# Substitutions in a nanobody designed against a BrnT family toxin

Target, a BrnT family toxin from unclassified Candidatus Melainabacteria: MFYHEFEWDDGNEPKVSIRASLEEVESAFYDRKKKTLRTYFNRYEMYARTGSGRYLFVVYQRKAGGIIRVISVRNMTRNNKRYYRRK

Starting nanobody, numbered sequentially along the chain: QVQLQESGGGLVQAGGSLTLSCAVSGLTFSDYAFGWFRQAPGKEREFVAAIIPFSGSTYYTDSVKGRFTISRDNAKNTVFLQMNSLKPEDTAVYYCAAGDPRDGDEILPPSAMKYWGQGTQVTVSS

In silico complex, binder last:
Amino acid sequence: MFYHEFEWDDGNEPKVSIRASLEEVESAFYDRKKKTLRTYFNRYEMYARTGSGRYLFVVYQRKAGGIIRVISVRNMTRNNKRYYRRK
Amino acid sequence: QVQLQESGGGLVQAGGSLTLSCAVSGLTFSDYAFGWFRQAPGKEREFVAAIIPFSGSTYYTDSVKGRFTISRDNAKNTVFLQMNSLKPEDTAVYYCAAGDPRDGDEILPPSAMKYWGQGTQVTVSS
């Protein structure tokens, strides 16, 4: 898939937009070097850089049809960046 | 040889506390997710708590939230489960398990865990 579809509503947009614009968060999903861990109930933890070069840790859920619902966003810690950079 | 060995189980009165430990060897401890699962007699093994590598995120089944805390000590290669406010319903054999979340499988169901300990009995009397 070359393009992702995202679900934004009153339940997630206000909380996420405090940390980064929705466009910036969406750009992180196109990071070719991202690292993704699946946890449960189609929930994922993603380590990725945004188009502007920010290092984000993103928790998200995959919904029916492959639609992405972002749950939370924060900056990577130093240890998170170390993991992200591992070959 | 990967080994997971639980300890710290025992008999405790309702309202009491126990700390379970899981000593881990034979794997790169910091790369694995760890979980605690429990099995009461005649029931299926169920998820209790998990801790995810790198992020340190923790997950709990609803019945233990606020009472149980999973943690890990990378220096000691040990996973812990602090159990407070214990109830008779918590009586079970508790198992430590390890899974690699990078394999793309869910890590919270028992079927997703690759390595298992032998279990430690926790009995909560009323």

All structures and outcomes here were computed by prediction, and none was measured in an assay.

## 1. Ser57→Lys

Upon Ser57→Lys in CDR2, the complex was predicted to form far less readily. The serine had hydrogen-bonded to target Glu45, whereas the variant could not be placed reliably on the target. Although lysine complements glutamate in charge, it may have been too long for this site. The starting design remained the parent.

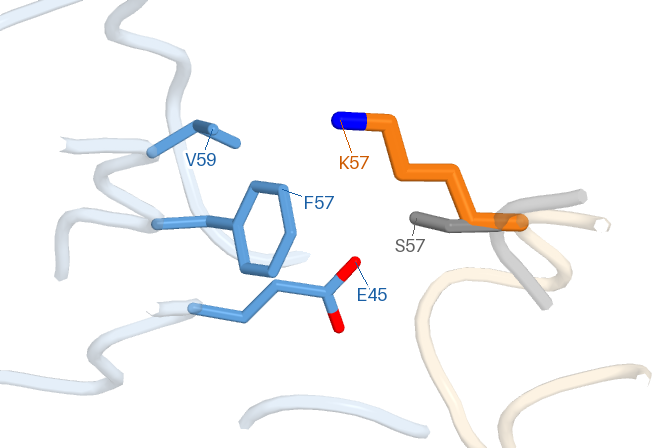
Ser57→Lys near target Glu45, Phe57 and Val59, with the old side chain gray, the new one orange and target residues blue. The close-ups each come from a single predicted structure, whose polar contacts are dashed; only those that persist from model to model count as bonds in the text.

## 2. Asp31→Gly and Pro101→Ile

Checked in silico, Asp31→Gly (CDR1) with Pro101→Ile (CDR3) left binding about the same. Glycine gave up the salt bridge to target Arg86. Isoleucine kept the contact with target Leu37, reached Tyr83 and hydrogen-bonded to Arg86 through the backbone. As the pose shifted, binder Asp103 and Gly104 engaged target Lys35 and Thr36, while CDR2 lost contacts with target Leu37, Thr39 and Tyr47. Gains and losses may have cancelled, and the pair was not kept.

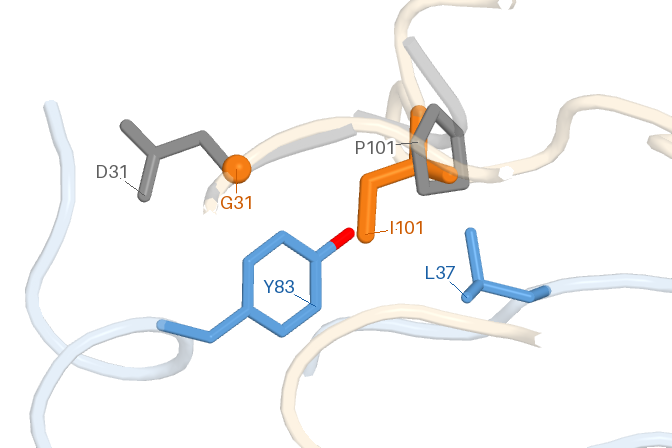
Pro101→Ile and Asp31→Gly with target Leu37 and Tyr83, the old binder superposed on the new pose.

## 3. Phe54→Trp and Arg102→Tyr

Predicted affinity with Phe54→Trp (CDR2) and Arg102→Tyr (CDR3) was severely compromised. Phe54 had rested against target Leu37 and Tyr83, and Arg102 against Leu37, near the like-charged Arg86. No dependable binding mode emerged for the variant. Bulky new rings around target Leu37 may have caused crowding, but neither substitution was isolated. Both were discarded.

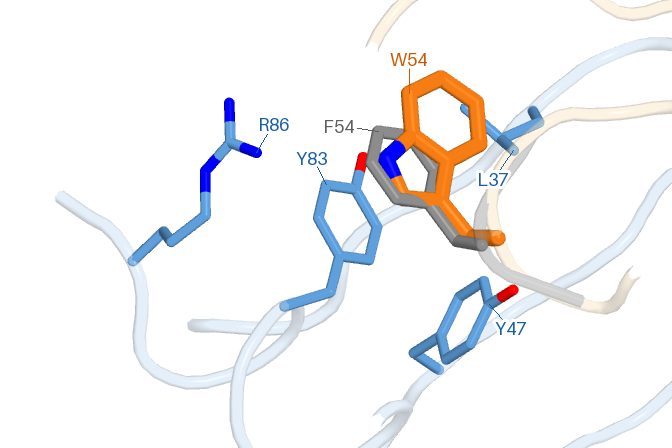
Phe54→Trp with target Leu37, Tyr47, Tyr83 and Arg86, the variant superposed on the earlier pose.

## 4. Ser57→Pro and Pro101→Leu

With Ser57→Pro and Pro101→Leu, modelled binding went down sharply. The parent's hydrogen bond from Ser57 to target Glu45 and the contact of Pro101 with target Leu37 gave way to an uncertain pose. Proline lacks a hydroxyl and constrains the backbone, so position 57 was a plausible cause, although Leu101 could have contributed. The parent was retained.

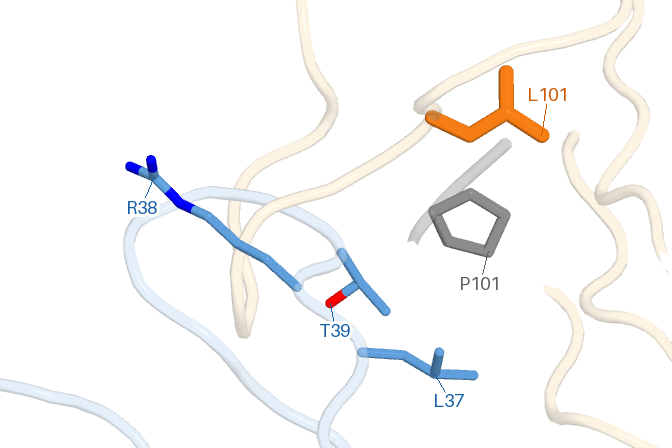
Pro101→Leu with target Leu37, Arg38 and Thr39, the variant superposed on the earlier pose.

## 5. Phe34→Met and Ile107→Val

Upon Phe34→Met (CDR1) and Ile107→Val (CDR3), the complex was predicted to form more readily. Position 34 had no persistent target contact in either form. Ile107 had lain against target Thr39 and paired with its backbone, whereas the smaller valine only grazed Arg38 and Thr39. These contacts did not explain the gain. The variant became the parent.

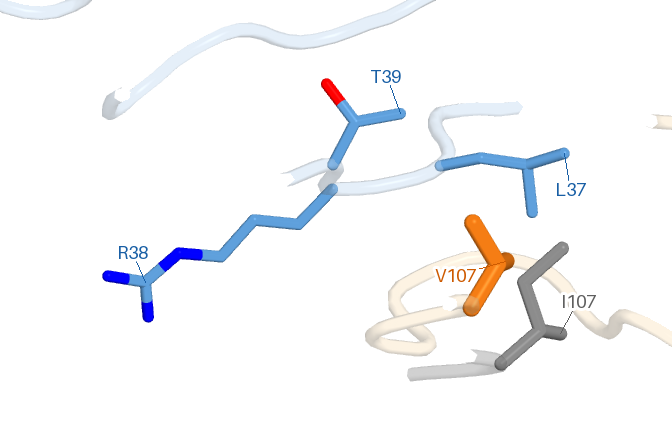
Ile107→Val with target Leu37, Arg38 and Thr39, the old binder superposed on the new pose.

## 6. Ser55→Thr

Checked in silico, Ser55→Thr in CDR2 looked like a major downgrade. The serine had hydrogen-bonded to target Glu45 and sat against target Phe57, but the variant found no reliable pose. Threonine retains a hydroxyl, suggesting that its extra methyl group did not fit or disfavored the loop's conformation. Serine was kept.

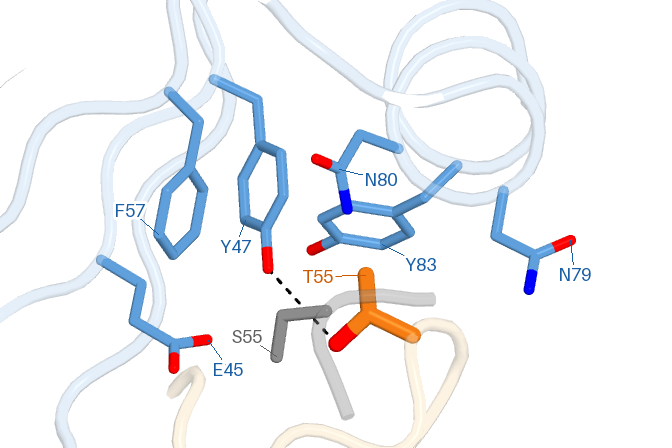
Ser55→Thr with target Glu45, Tyr47, Phe57, Asn79, Asn80 and Tyr83.

## 7. Ser30→Glu and Phe54→Ser

Predicted affinity with Ser30→Glu (CDR1) and Phe54→Ser was compromised. Position 30, previously without a stable contact, gained a salt bridge to target Arg82. Ser54 still touched target Tyr83, as phenylalanine had, and added hydrogen bonds to Tyr47 and, through the backbone, Asn80. These polar gains may not have repaid the loss of an aromatic ring, though the substitutions were not separated. Neither was kept.

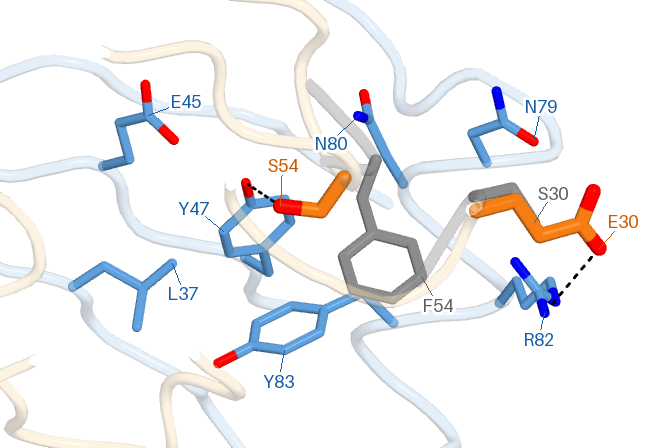
Phe54→Ser and Ser30→Glu with target Leu37, Glu45, Tyr47, Asn79, Asn80, Arg82 and Tyr83.

## 8. Asp100→Arg and Arg102→Lys

With Asp100→Arg and Arg102→Lys in CDR3, modelled binding went up. Asp100 had made no lasting contact, while Arg100 lay against target Arg86 despite their like charges. Lys102 remained as peripheral as the arginine it replaced. Elsewhere, binder Ser30 and Asp103 gained backbone hydrogen bonds with target Arg82 and Tyr83, respectively, and binder Val107 settled against target Thr39. Better seating of the loops may have outweighed any repulsion. Both substitutions were carried forward.

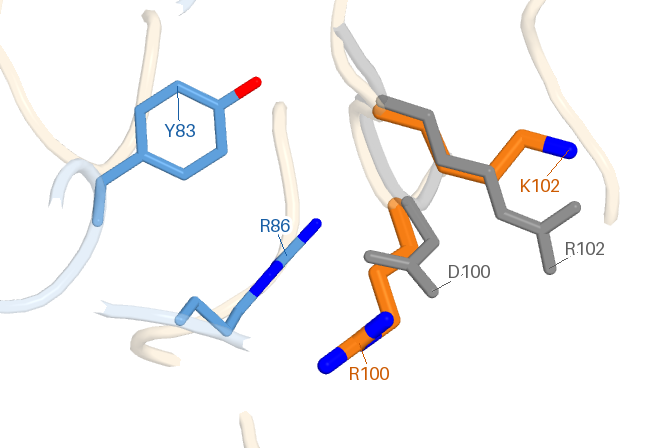
Arg102→Lys and Asp100→Arg with target Tyr83 and Arg86.

## 9. Val107→Leu

Upon Val107→Leu, the complex was predicted to form less readily. Leucine preserved the contact with target Leu37 and the backbone pairing with Arg38 but lost the contact with Thr39, which instead hydrogen-bonded to binder Tyr59. Valine and the original isoleucine both branch at the β-carbon, a shape that may better suit pairing along this target strand. Valine stayed.

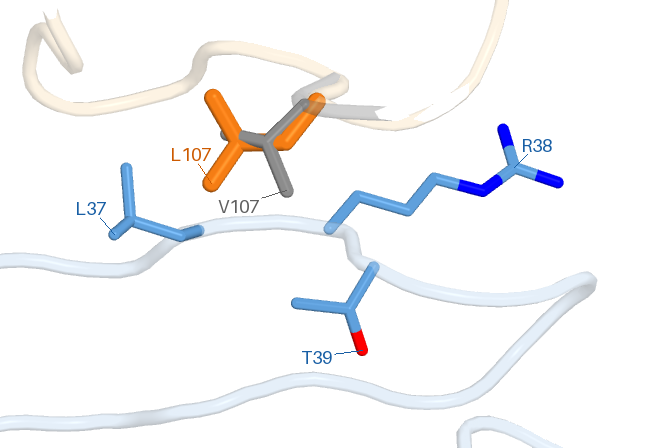
Val107→Leu with target Leu37, Arg38 and Thr39.

## 10. Tyr59→His

Checked in silico, Tyr59→His in CDR2 looked like a downgrade. Histidine still lay against target Thr39 and Tyr40 but lost the hydrogen bond to Glu45, probably because it could not reach as far as the tyrosine hydroxyl. The parent was unchanged.

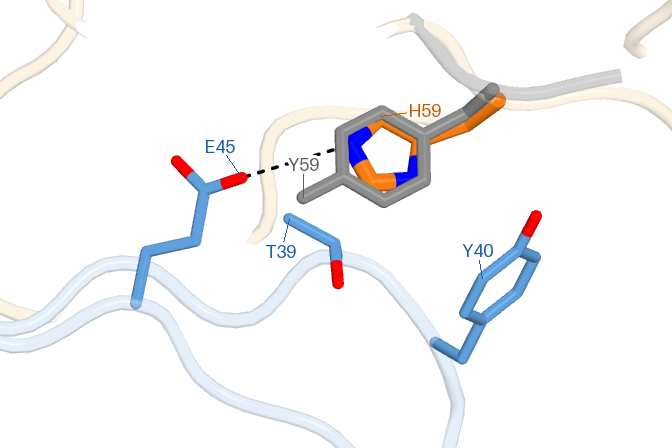
Tyr59→His with target Thr39, Tyr40 and Glu45.

## 11. Ser55→Asn and Leu108→Ile

Predicted affinity with Ser55→Asn and Leu108→Ile (CDR3) was severely compromised. Asparagine kept the contacts with target Glu45 and Phe57 and added a hydrogen bond to Tyr47. Ile108 held target Thr39 but lost Tyr40, and the backbone hydrogen bond between binder Ser30 and target Arg82 disappeared. The larger residue at position 55 may have strained the fit despite its added bond. The pair was discarded.

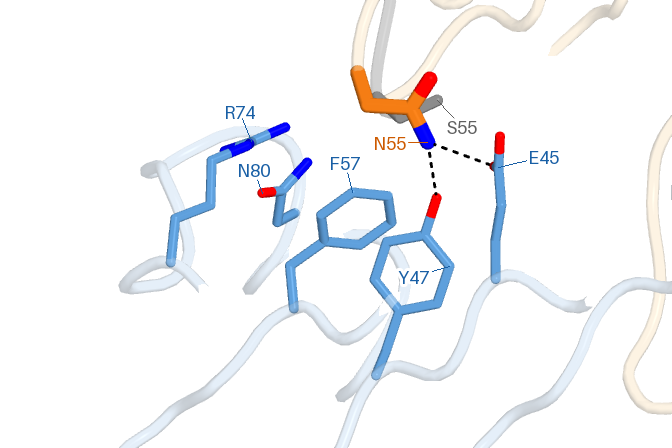
Ser55→Asn with target Glu45, Tyr47, Phe57, Arg74 and Asn80.

## 12. Leu108→Ile

With Leu108→Ile alone, modelled binding went down. Both isomers contacted target Thr39 and Tyr40, so the contacts offered no explanation. The loss was smaller than in step 11, suggesting that Asn55 had added a penalty there. Leucine was retained.

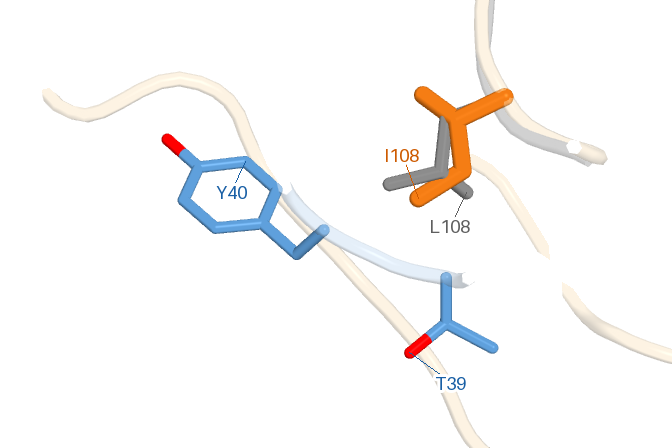
Leu108→Ile with target Thr39 and Tyr40.

## 13. Phe54→Glu and Asp103→Trp

Upon Phe54→Glu and Asp103→Trp (CDR3), the complex was predicted to form far less readily. Phe54 had nestled among target Tyr47, Arg82 and Tyr83, while Asp103 had touched target Lys35 and hydrogen-bonded to the Thr36 backbone. The variant could not be positioned with confidence. Either a charge in an aromatic site or a large ring in a polar one could have been responsible. Neither was kept.

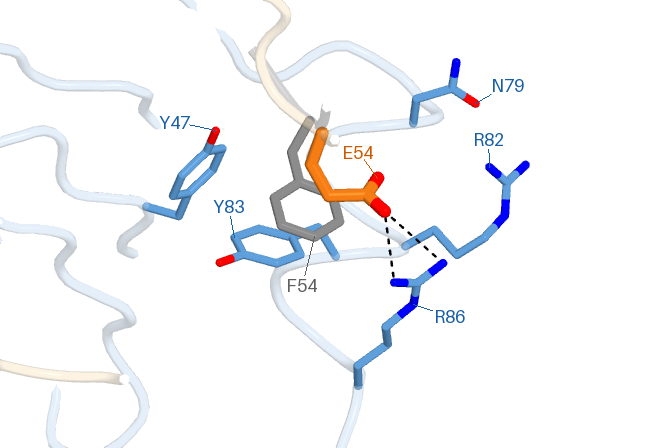
Phe54→Glu with target Tyr47, Asn79, Arg82, Tyr83 and Arg86.

## 14. Gly99→Gln and Asp105→Gly

Checked in silico, Gly99→Gln with Asp105→Gly in CDR3 looked like an upgrade. Position 99 remained without a stable target contact, and glycine preserved the backbone pairing of position 105 with target Arg38, which evidently did not need the aspartate side chain. Binder Pro53 and Phe54 gained backbone hydrogen bonds to target Asn79, so the benefit may have been indirect. The variant became the parent.

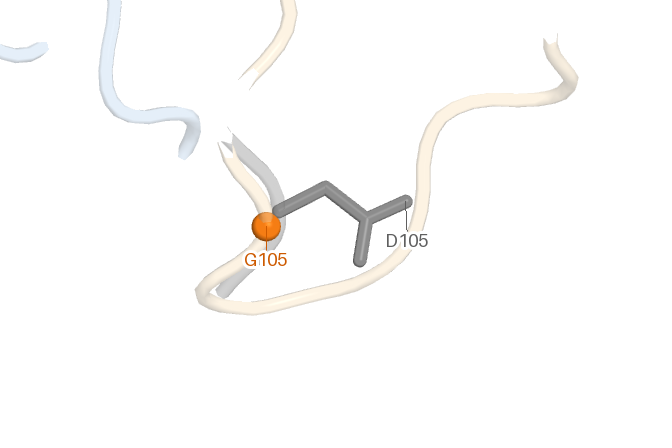
Asp105→Gly, with no target residue close enough to be drawn.

## 15. Pro53→Leu

Predicted affinity with Pro53→Leu in CDR2 was improved. Leucine made no persistent target contact, and the proline's backbone hydrogen bond to target Asn79 was lost. Binder Phe54 gained target Leu37 while giving up Arg82 and its own bond to Asn79, and binder Val107 left target Thr39. In CDR1, Ser30 and Asp31 formed new hydrogen bonds with target Arg82 and Arg86, respectively. Removing the rigid proline may have let the loops settle more favorably. Leu53 was carried forward.

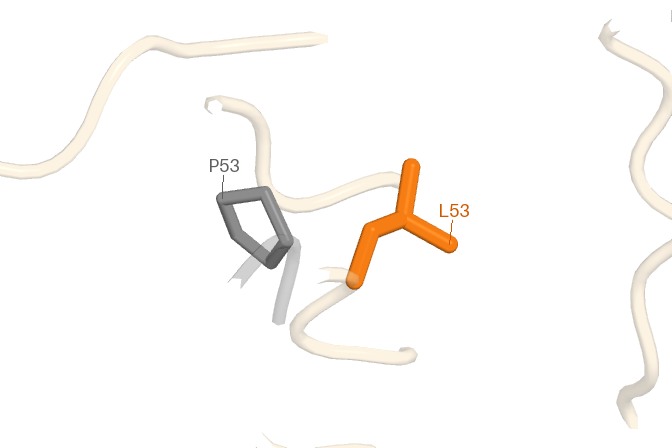
Pro53→Leu, with no target residue close enough to be drawn.

## 16. Phe54→Leu and Ser55→Gly

With Phe54→Leu and Ser55→Gly, modelled binding went down. Phe54 had contacted target Leu37, Tyr47, Asn79, Asn80 and Tyr83, of which leucine kept only Asn79. Glycine lost the serine's contacts with target Glu45, Phe57 and Arg74. Binder Leu53 moved against target Tyr47 and Tyr83, apparently without making up the deficit. The parent was retained.

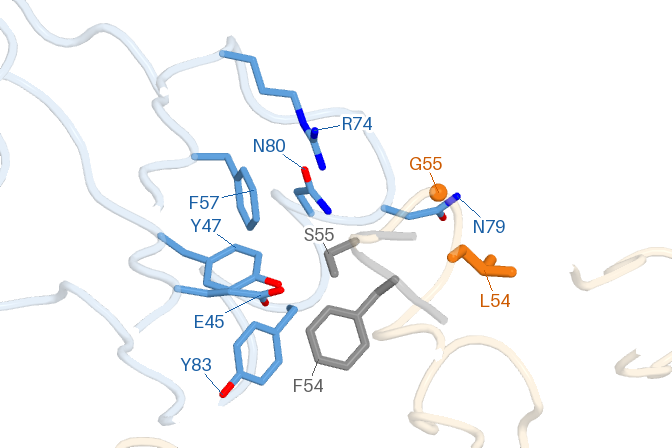
Phe54→Leu and Ser55→Gly with target Glu45, Tyr47, Phe57, Arg74, Asn79, Asn80 and Tyr83.

## 17. Ser30→Leu

Upon Ser30→Leu, the complex was predicted to form about as readily. The serine's hydrogen bond to target Arg82 gave way to glancing contact with Asn79 and Arg82, suggesting that this bond contributed little. The substitution was not adopted.

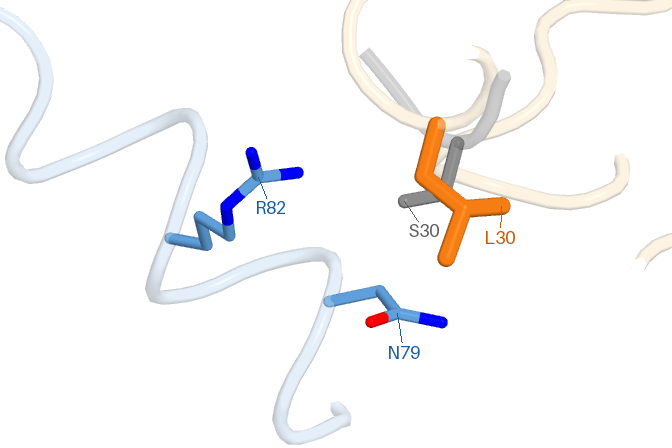
Ser30→Leu with target Asn79 and Arg82.

## 18. Tyr59→Asn

Checked in silico, Tyr59→Asn looked like a downgrade. Asparagine lost the hydrogen bond to target Glu45 and only brushed Thr39 and Tyr40. Together with step 10, this suggested that the site favored the full reach of tyrosine, which was kept.

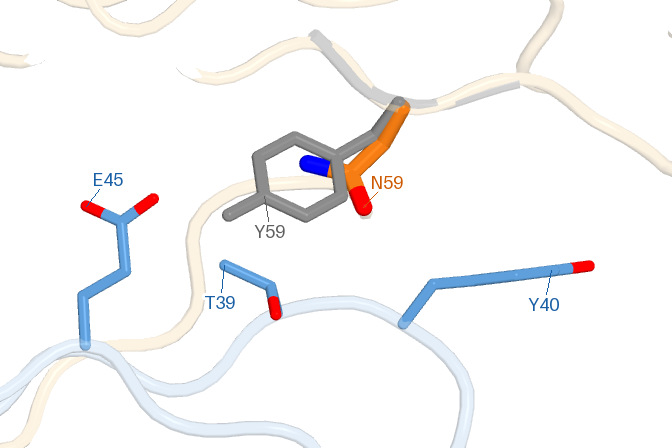
Tyr59→Asn with target Thr39, Tyr40 and Glu45.

## Final design and the target's preferences

The best design arose in step 15 and carried Phe34→Met, Pro53→Leu, Gly99→Gln, Asp100→Arg, Arg102→Lys, Asp105→Gly and Ile107→Val. It was predicted to bind far better than the starting nanobody, with a confidently modelled interface.

Final sequence: QVQLQESGGGLVQAGGSLTLSCAVSGLTFSDYAMGWFRQAPGKEREFVAAIILFSGSTYYTDSVKGRFTISRDNAKNTVFLQMNSLKPEDTAVYYCAAQRPKDGGEVLPPSAMKYWGQGTQVTVSS

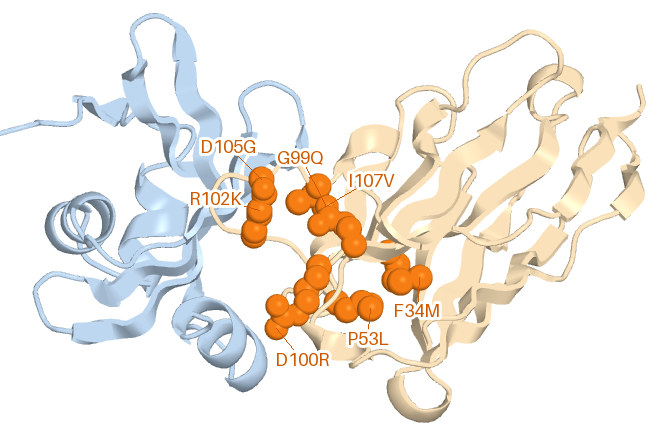
The final complex, with the target pale blue, the binder pale orange and side chains differing from the start as orange spheres.

The predictions favored a CDR3 running along the target strand from Lys35 to Tyr40, with binder Gly104, Gly105 and Val107 pairing with the backbone of target Thr36 and Arg38. Here they preferred valine to leucine at binder position 107, and leucine to isoleucine at 108, beside target Thr39 and Tyr40.

In CDR2, they favored small hydroxyl side chains at binder positions 55 and 57 and tyrosine at 59, all hydrogen-bonding to target Glu45. Phenylalanine appeared to suit position 54, among target Leu37, Tyr47, Asn79 and Tyr83, although its replacements always came with another substitution. At the edge, binder Asp31 paired with target Arg82 and Arg86, while position 30 tolerated leucine. The gains came with changes around these core contacts, including leucine in place of binder Pro53.

The predictions argued against enlarging binder Ser55 or Ser57, shortening Tyr59, or giving up the ring of Phe54, even in exchange for new polar contacts.